The starting design was a 118-residue nanobody, modelled with its CDR2 running along an edge of the target and its CDR1 and CDR3 resting against a helix. The target was a multi-ubiquitin domain-containing protein from Deinococcus, possibly represented by just one domain. All structures and binding changes described here were computational predictions, not observations.

Target: MTSNKEQHKPKPQPQHSVNIFINQKKHEVTAATMTPRQLLELAGEQPEQTKLSLKDQGQLHAYDNLDENVPLRNGMHFIATYIGSTPVS

Starting nanobody: EVQLVESGGGLVQPGGSLRLSCAASDYISSFTIMGWYRQAPGKGREFVAAIFRNGITAYADSVKGRFTISRDNSKNTVYLQMNSLRAEDTAVYYCAARSSSGPGFSYWGQGTQVTVSS

Computed backbone of the complex, before any changes:
């Protein structure tokens, strides 16, 4: 019953990882979704002092909720922008 | 007090492999992200690989397909398996971690030297 067309190896598509850019640095990540908090942490930023935005076709979408799920697609460009000068020590 | 201790560096021929270890003095499950950075002579520190608490991994483009980050929570240790090493991988490799409960500092180890030379 199973189709023999699937017996040959599938097209070598890397469906297990997504290539994204954060501040123009390319990252390969193994997730279908991530939160803005995780993306900022990956970029080495302090999430509470940094705004994450998605740049898409020249438009910016800022994420207000650091813990929302962001579906990832290859080629997404994120911009991390410092938003505060209120460091606590 | 959190301490990170790297080990496993050394001298290796091009095409060779090394496995770096980063042992933490506290539960690694308390860090939201752990990873590896490297710094070569005359260059700035660059991101190499990271692993999130939930198991997501990330790699710099320069090492993808050659390096694999992993962890063993029972040993409080993060690993970097480095295969197909090249001269350009020569650097001091630093382990780093970020706490979800602290003041937001990254913790860093003292580094371990990796030299790829014939």
């Amino acid at each position: 019953m199973t189709s023999n067309k699937e017996q040959h190896k599938p097209k070598p598509q890397p469906q297990h990882s997504v290539n994204i850019f954060i501040n123009q640095k390319k990252h390969e990540v193994t997730a279908a979704t991530m939160t803005p908090r995780q993306l900022l942490e990956l970029a080495g930023e302090q999430p509470e002092q940094t705004k994450l935005s998605l740049k898409d076709q020249g438009q910016l979408h800022a994420y207000d909720n650091l813990d929302e799920n962001v579906p990832l697609r290859n080629g997404m460009h994120f911009i991390a922008t410092y938003i505060g000068s209120t460091p606590v020590s | 007090e959190v301490q990170l201790v790297e080990s496993g560096g050394g001298l290796v021929q091009p095409g060779g492999s090394l496995r770096l270890s980063c042992a933490a003095s506290d539960y690694i499950s308390s860090f939201t992200i752990m990873g590896w950075y490297r710094q070569a002579p005359g260059k700035g520190r660059e991101f190499v690989a990271a692993i999130f608490r939930n198991g997501i991994t990330a790699y710099a483009d320069s090492v993808k397909g050659r390096f694999t980050i992993s962890r063993d929570n029972s040993k409080n240790t993060v690993y970097l398996q480095m295969n197909s090493l090249r001269a350009e991988d020569t650097a001091v490799y630093y382990c780093a971690a970020r706490s979800s409960s602290g003041p937001g500092f990254s913790y860093w180890g003292q580094g371990t030297q990796v030299t790829v030379s014939s």

Residues were numbered sequentially along each chain, not by an antibody scheme. The binder's Thr57 and Tyr59 made backbone hydrogen bonds to the target's Thr30 and Glu28, while its Phe47, Phe52, Ile56 and Ala58 covered a largely nonpolar patch around the target's Met34 and Leu42. Binder residues Thr32, Ile33 and Arg98 converged on the target's helical Glu41, and the framework's Asp61 formed a salt bridge with the target's Lys26. Each design was made from, and compared with, the best so far, termed the incumbent.

The first design carried R98I in CDR3, where the arginine had lain against the target's Glu41 and hydrogen-bonded to Gln46. According to the model, the edit likely diminished binding greatly. No reliable pose emerged, perhaps because a positive charge had been removed from beside the glutamate.

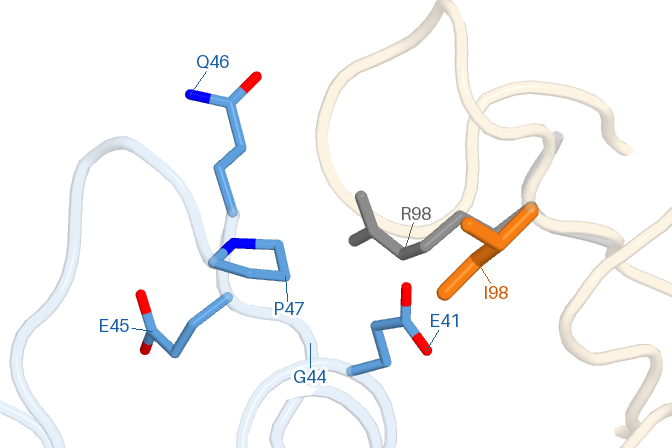
R98I beside the target's Glu41 and Gln46, with the old side chain gray, the new one orange and target residues blue. Throughout, dashed lines are the polar contacts of just the one model drawn; the discussion ignores those that don't recur across predictions.

G55T altered a CDR2 glycine that had only grazed the target's Thr30. When its effect on binding was evaluated, the prediction was strongly unfavorable. The complex could not be placed with confidence; a β-branched residue may have suited the loop's backbone poorly.

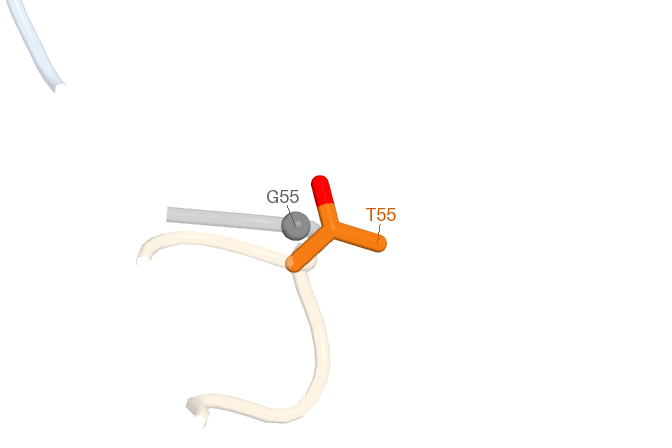
G55T, with no target residue near enough to be drawn.

The next design combined T32S, F52W, I56F and Y59F. The binder's Thr32 had hydrogen-bonded to Glu41, and Tyr59 to the Glu28 backbone; Phe52 had covered the target's Met34, Gln38 and Leu42, and Ile56 its Ala31 and Met34. Together the edits gave a severely compromised predicted affinity, with no dependable pose. Larger rings may have crowded the nonpolar patch, although no edit could be singled out.

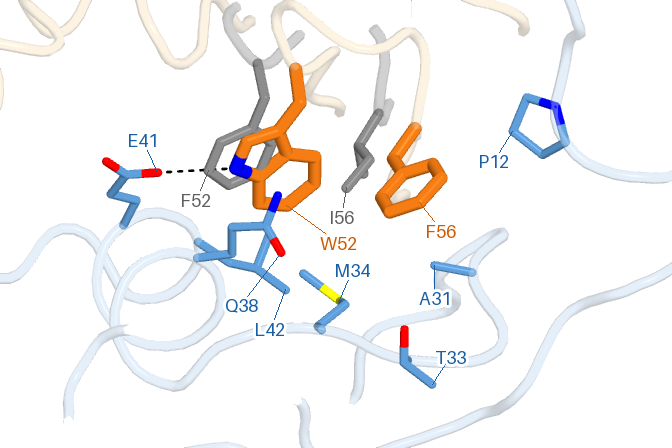
I56F and F52W near the target's Ala31, Met34, Gln38 and Leu42.

I33V shortened a CDR1 residue that had rested on the target's Glu41 and Leu42. The model indicated that this likely weakened binding substantially. Valine scarcely reached Glu41 and lost Leu42, suggesting that the position needed a longer side chain.

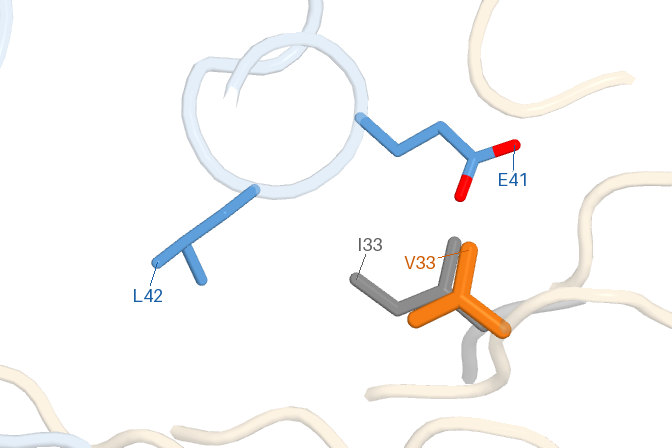
I33V beside the target's Glu41 and Leu42.

G55D returned to the glycine at the margin of the target's Thr30. The computed verdict on binding was neutral, and the starting design remained the incumbent. Aspartate likewise only brushed Thr30. Since it adopts glycine-like turn conformations more readily than threonine does, loop geometry plausibly explained the difference between them.

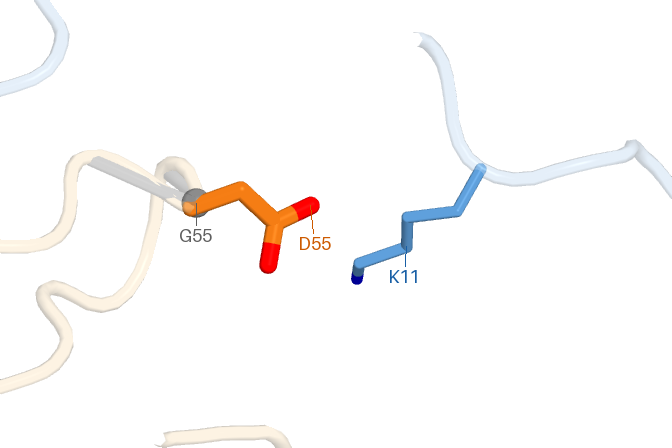
G55D near the target's Lys11, with the old binder laid onto the new pose.

Y59W enlarged the CDR2 residue whose backbone had paired with the target's Glu28. Predicted affinity was essentially conserved, and the edit was not retained. Tryptophan kept the pairing and lay against the target's Ser17, Glu28 and Thr30. The binder's Lys64 gained a salt bridge to Glu28 but lost its hydrogen bond to Asn19, and Asp61 came near Glu28's like charge, so gains and losses may have cancelled.

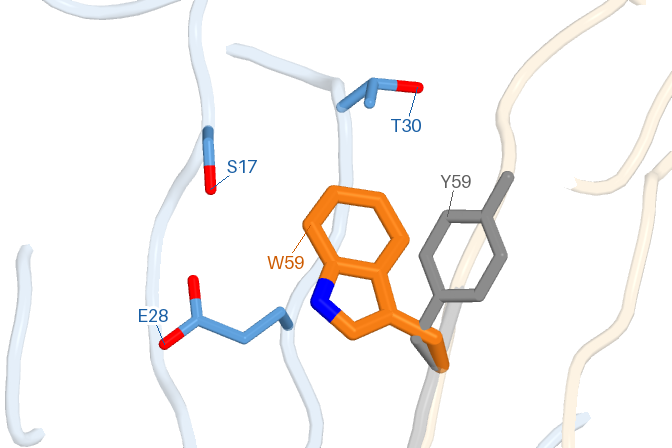
Y59W with the target's Ser17, Glu28 and Thr30.

T32R, T57L and R98I were then introduced together. The binder's Thr32 had hydrogen-bonded to Glu41, Thr57 had bonded to Thr30 through both backbone and side chain, and Arg98 had contacted Glu41 and Gln46. By the model's account, the combination likely enhanced binding, and it became the incumbent. Arg32 formed a salt bridge with Glu41, Ile98 lay against that same glutamate, and the binder's Pro103 met Gln46. Leu57 preserved the backbone bonds while resting its side chain on Thr30. Because R98I alone had fared so poorly, Arg32 may have supplied the charge given up at position 98, though the individual contributions were not separated.

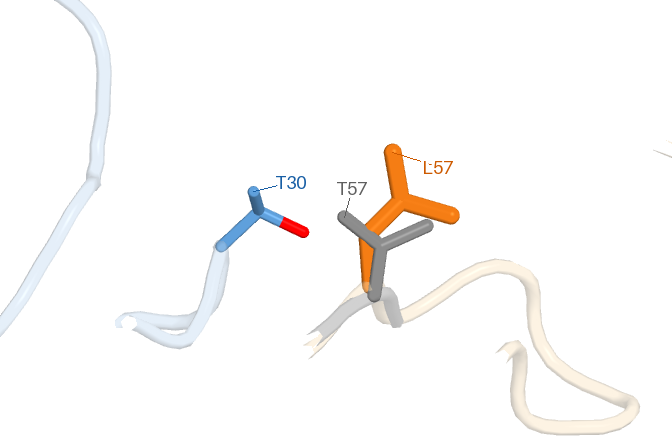
T57L beside the target's Thr30.

The following design carried I33M, M34L, N54D and F105W. In the incumbent, the binder's Ile33 only skimmed Glu41 and Leu42, its Met34 had no persistent contact, Asn54 lightly touched Gln38, and Phe105 rested on Gly44. The prediction for binding was favorable, and all four edits were carried forward. Met33 settled against Glu41, Asp54 hydrogen-bonded to Gln38, and Trp105 spread across the target's Gly44, Glu45, Gln46 and Pro47; Leu34 made no lasting contact. The added hydrogen bond and the broader ring were both plausible contributors.

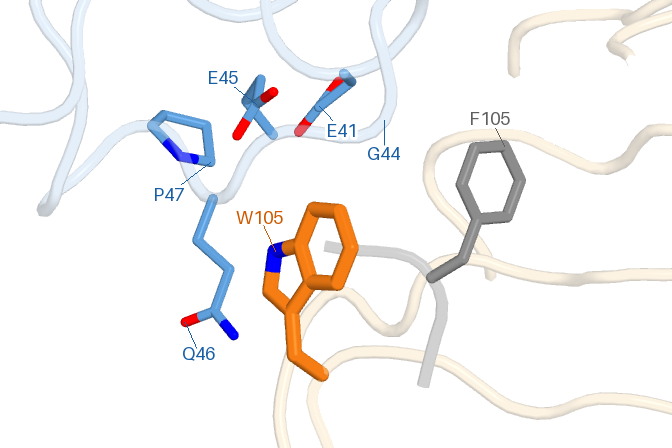
F105W with the target's Glu41 and Gly44 to Pro47, the old binder laid onto the new pose.

D54L replaced the CDR2 aspartate that had bonded to the target's Gln38. Modelled affinity was sharply reduced. Leucine found no stable contact, consistent with a need for a hydrogen-bonding partner opposite the glutamine's amide.

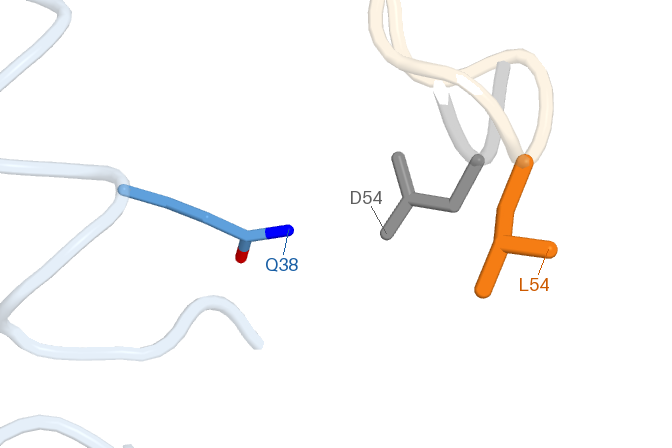
D54L near the target's Gln38.

Y59Q removed the ring from the binder residue paired with the target's Glu28. The model suggested that binding was likely much diminished. Glutamine retained the backbone pairing and added a hydrogen bond to Glu28, but the framework lost the backbone bond then linking Asp61 to Lys26, as well as Lys64's bond to Asn19. Given that tryptophan had been tolerated, a large aromatic residue may have helped to seat this edge.

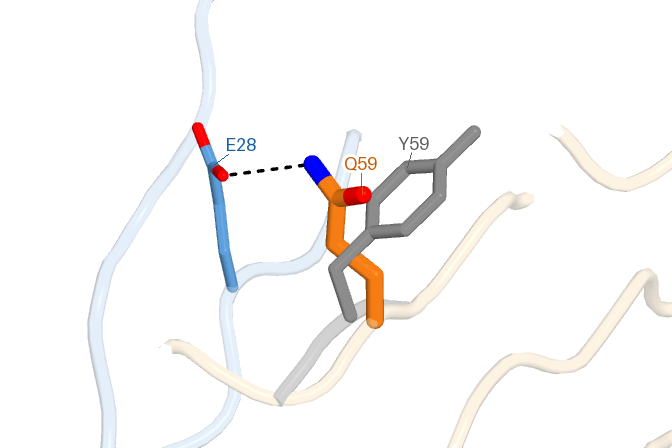
Y59Q beside the target's Glu28.

M33A, D54E, L57S and Y59H changed binder residues that had engaged the target's Glu41, Gln38, Thr30 and Glu28, respectively. The computed effect on binding was unfavorable. Glu54, Ser57 and His59 maintained the hydrogen bonds, and Ser57 added another, but Ala33 lost contact and Arg32 no longer lay closely against Glu41. New contacts from the binder's Ala58 to Val29 and from Trp105 to the Glu41 backbone evidently did not compensate. Thinner packing around Glu41 was one possible cause.

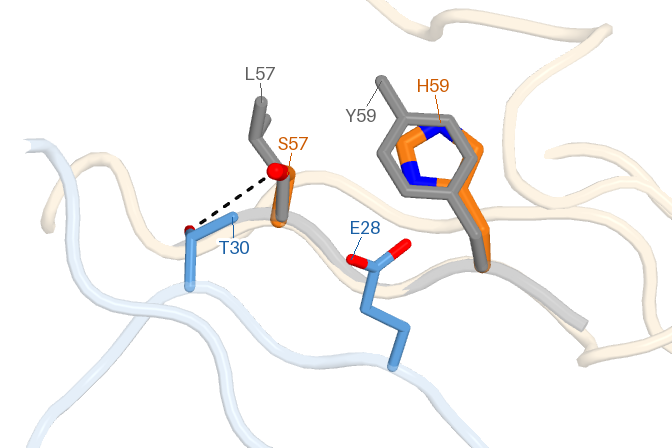
L57S and Y59H with the target's Glu28 and Thr30.

D54N restored the original asparagine in place of the aspartate bonded to the target's Gln38. Predicted affinity was compromised, though less than with leucine. Asparagine made only glancing contact with Gln38. This comparison isolated a benefit of Asp54, probably because a carboxylate accepts hydrogen bonds more strongly than an amide.

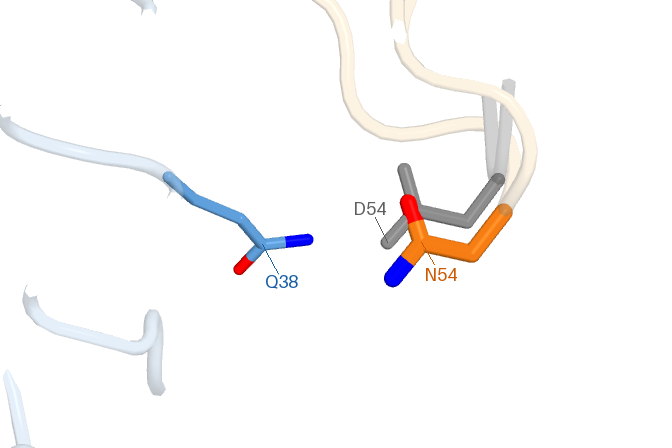
D54N near the target's Gln38.

G104R altered a CDR3 glycine that had made no persistent contact with the target. According to the model, it likely strengthened binding, and this design became the incumbent. Arginine made no steady contact either, so the contacts left the gain unexplained.

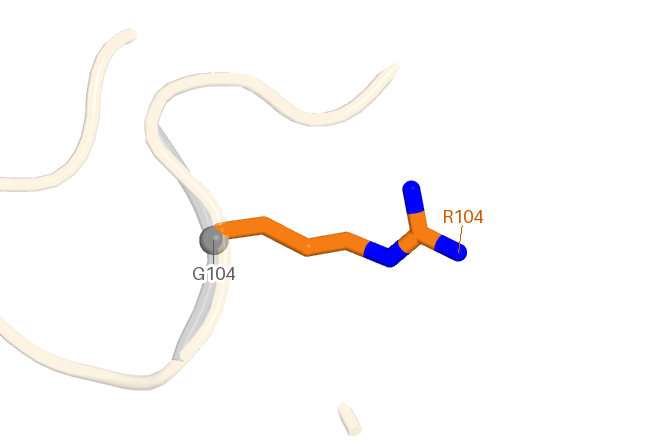
G104R, with no target residue close enough to appear.

F52L, I56V, L57K and Y59S recast much of CDR2. The binder's Phe52 and Ile56 had covered the patch around the target's Met34, while Leu57 and Tyr59 had paired with Thr30 and Glu28. The predicted effect on binding was highly unfavorable, and no credible pose was obtained. Reduced nonpolar coverage and loss of the ring at position 59 could each have contributed.

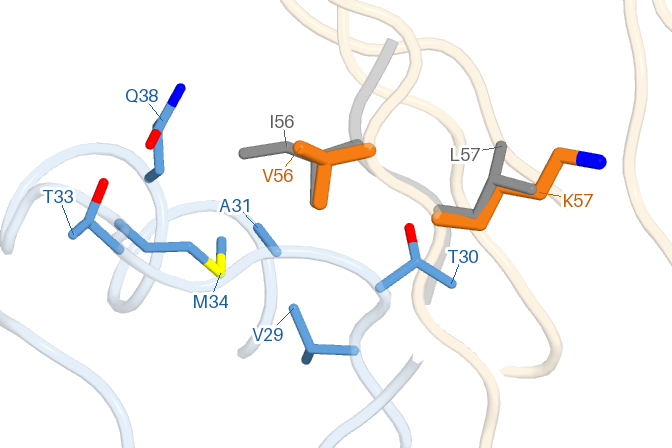
L57K and I56V near the target's Thr30, Ala31 and Met34.

Another design combined the reversions R32T, M33I and L57T with W105Y. The binder's Arg32 had bridged to Glu41 while lying against the like-charged Arg37, Met33 had touched Glu41, Leu57 had engaged Thr30, and Trp105 had covered Glu41 and the Gly44 to Pro47 stretch. Computed affinity fell steeply, and the pose was uncertain. As with R98I alone, neither position 32 nor 98 offered Glu41 an arginine, although the other edits may also have mattered.

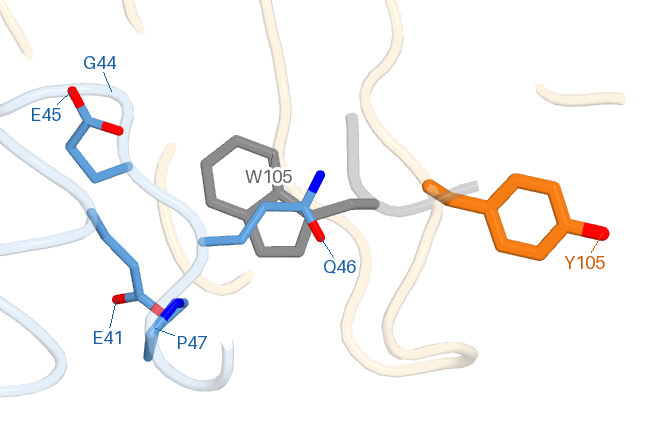
W105Y with the target's Glu41 and Gly44 to Pro47, the variant laid onto the earlier design's pose.

R32W, M33E, L57H and W105N addressed the same binder positions, with their contacts around the target's Glu41, Thr30 and Gly44 to Pro47. The model indicated that binding was likely far weaker, and it found no trustworthy pose. Losing the salt bridge, placing an acid beside Glu41 and removing the indole were all plausible, but inseparable, causes.

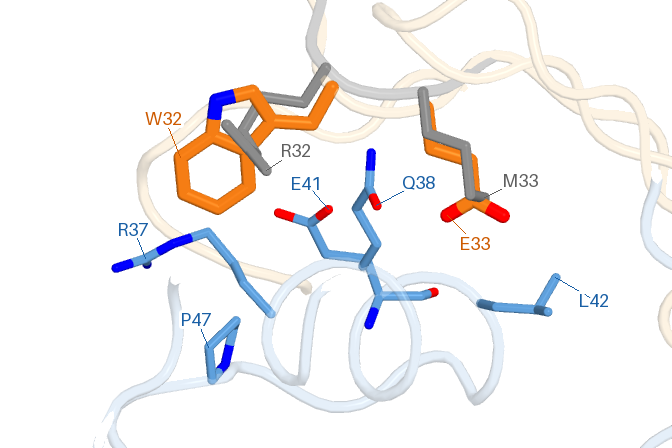
R32W and M33E near the target's Arg37, Glu41 and Leu42, the variant laid onto the earlier design's pose.

The best design overall was therefore the incumbent established by G104R, carrying T32R, I33M, M34L, N54D, T57L, R98I, G104R and F105W. Its interface was modelled with confidence, and it was predicted to bind far better than the starting nanobody.

Final nanobody: EVQLVESGGGLVQPGGSLRLSCAASDYISSFRMLGWYRQAPGKGREFVAAIFRDGILAYADSVKGRFTISRDNSKNTVYLQMNSLRAEDTAVYYCAAISSSGPRWSYWGQGTQVTVSS

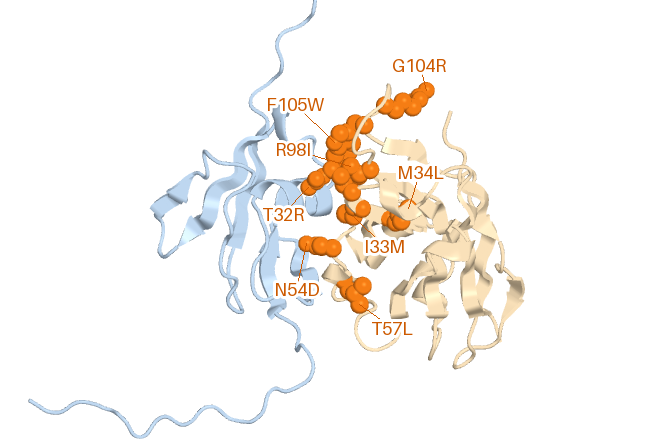
The whole final complex, with the target pale blue, the binder pale orange and side chains differing from the start as orange spheres.

Taken together, the predictions favored a binder that paired its CDR2 backbone with the target's Glu28 and Thr30, with tyrosine or tryptophan at position 59 and Asp61 opposite Lys26. They favored retaining Phe47, Phe52 and Ile56 over the surface around the target's Met34 and Leu42, and placing aspartate at position 54 to meet Gln38. Around Glu41, the preferred arrangement was an arginine, at position 32 in the best design, flanked by sizeable nonpolar residues at 33 and 98, with Trp105 covering the adjoining loop; support for this came mostly from combined edits. Arg104 was favored without an evident contact. The predictions argued against leaving Glu41 without a positive partner, shortening residue 33, placing threonine at 55, replacing Asp54 with leucine or asparagine, and giving up the large ring at 59.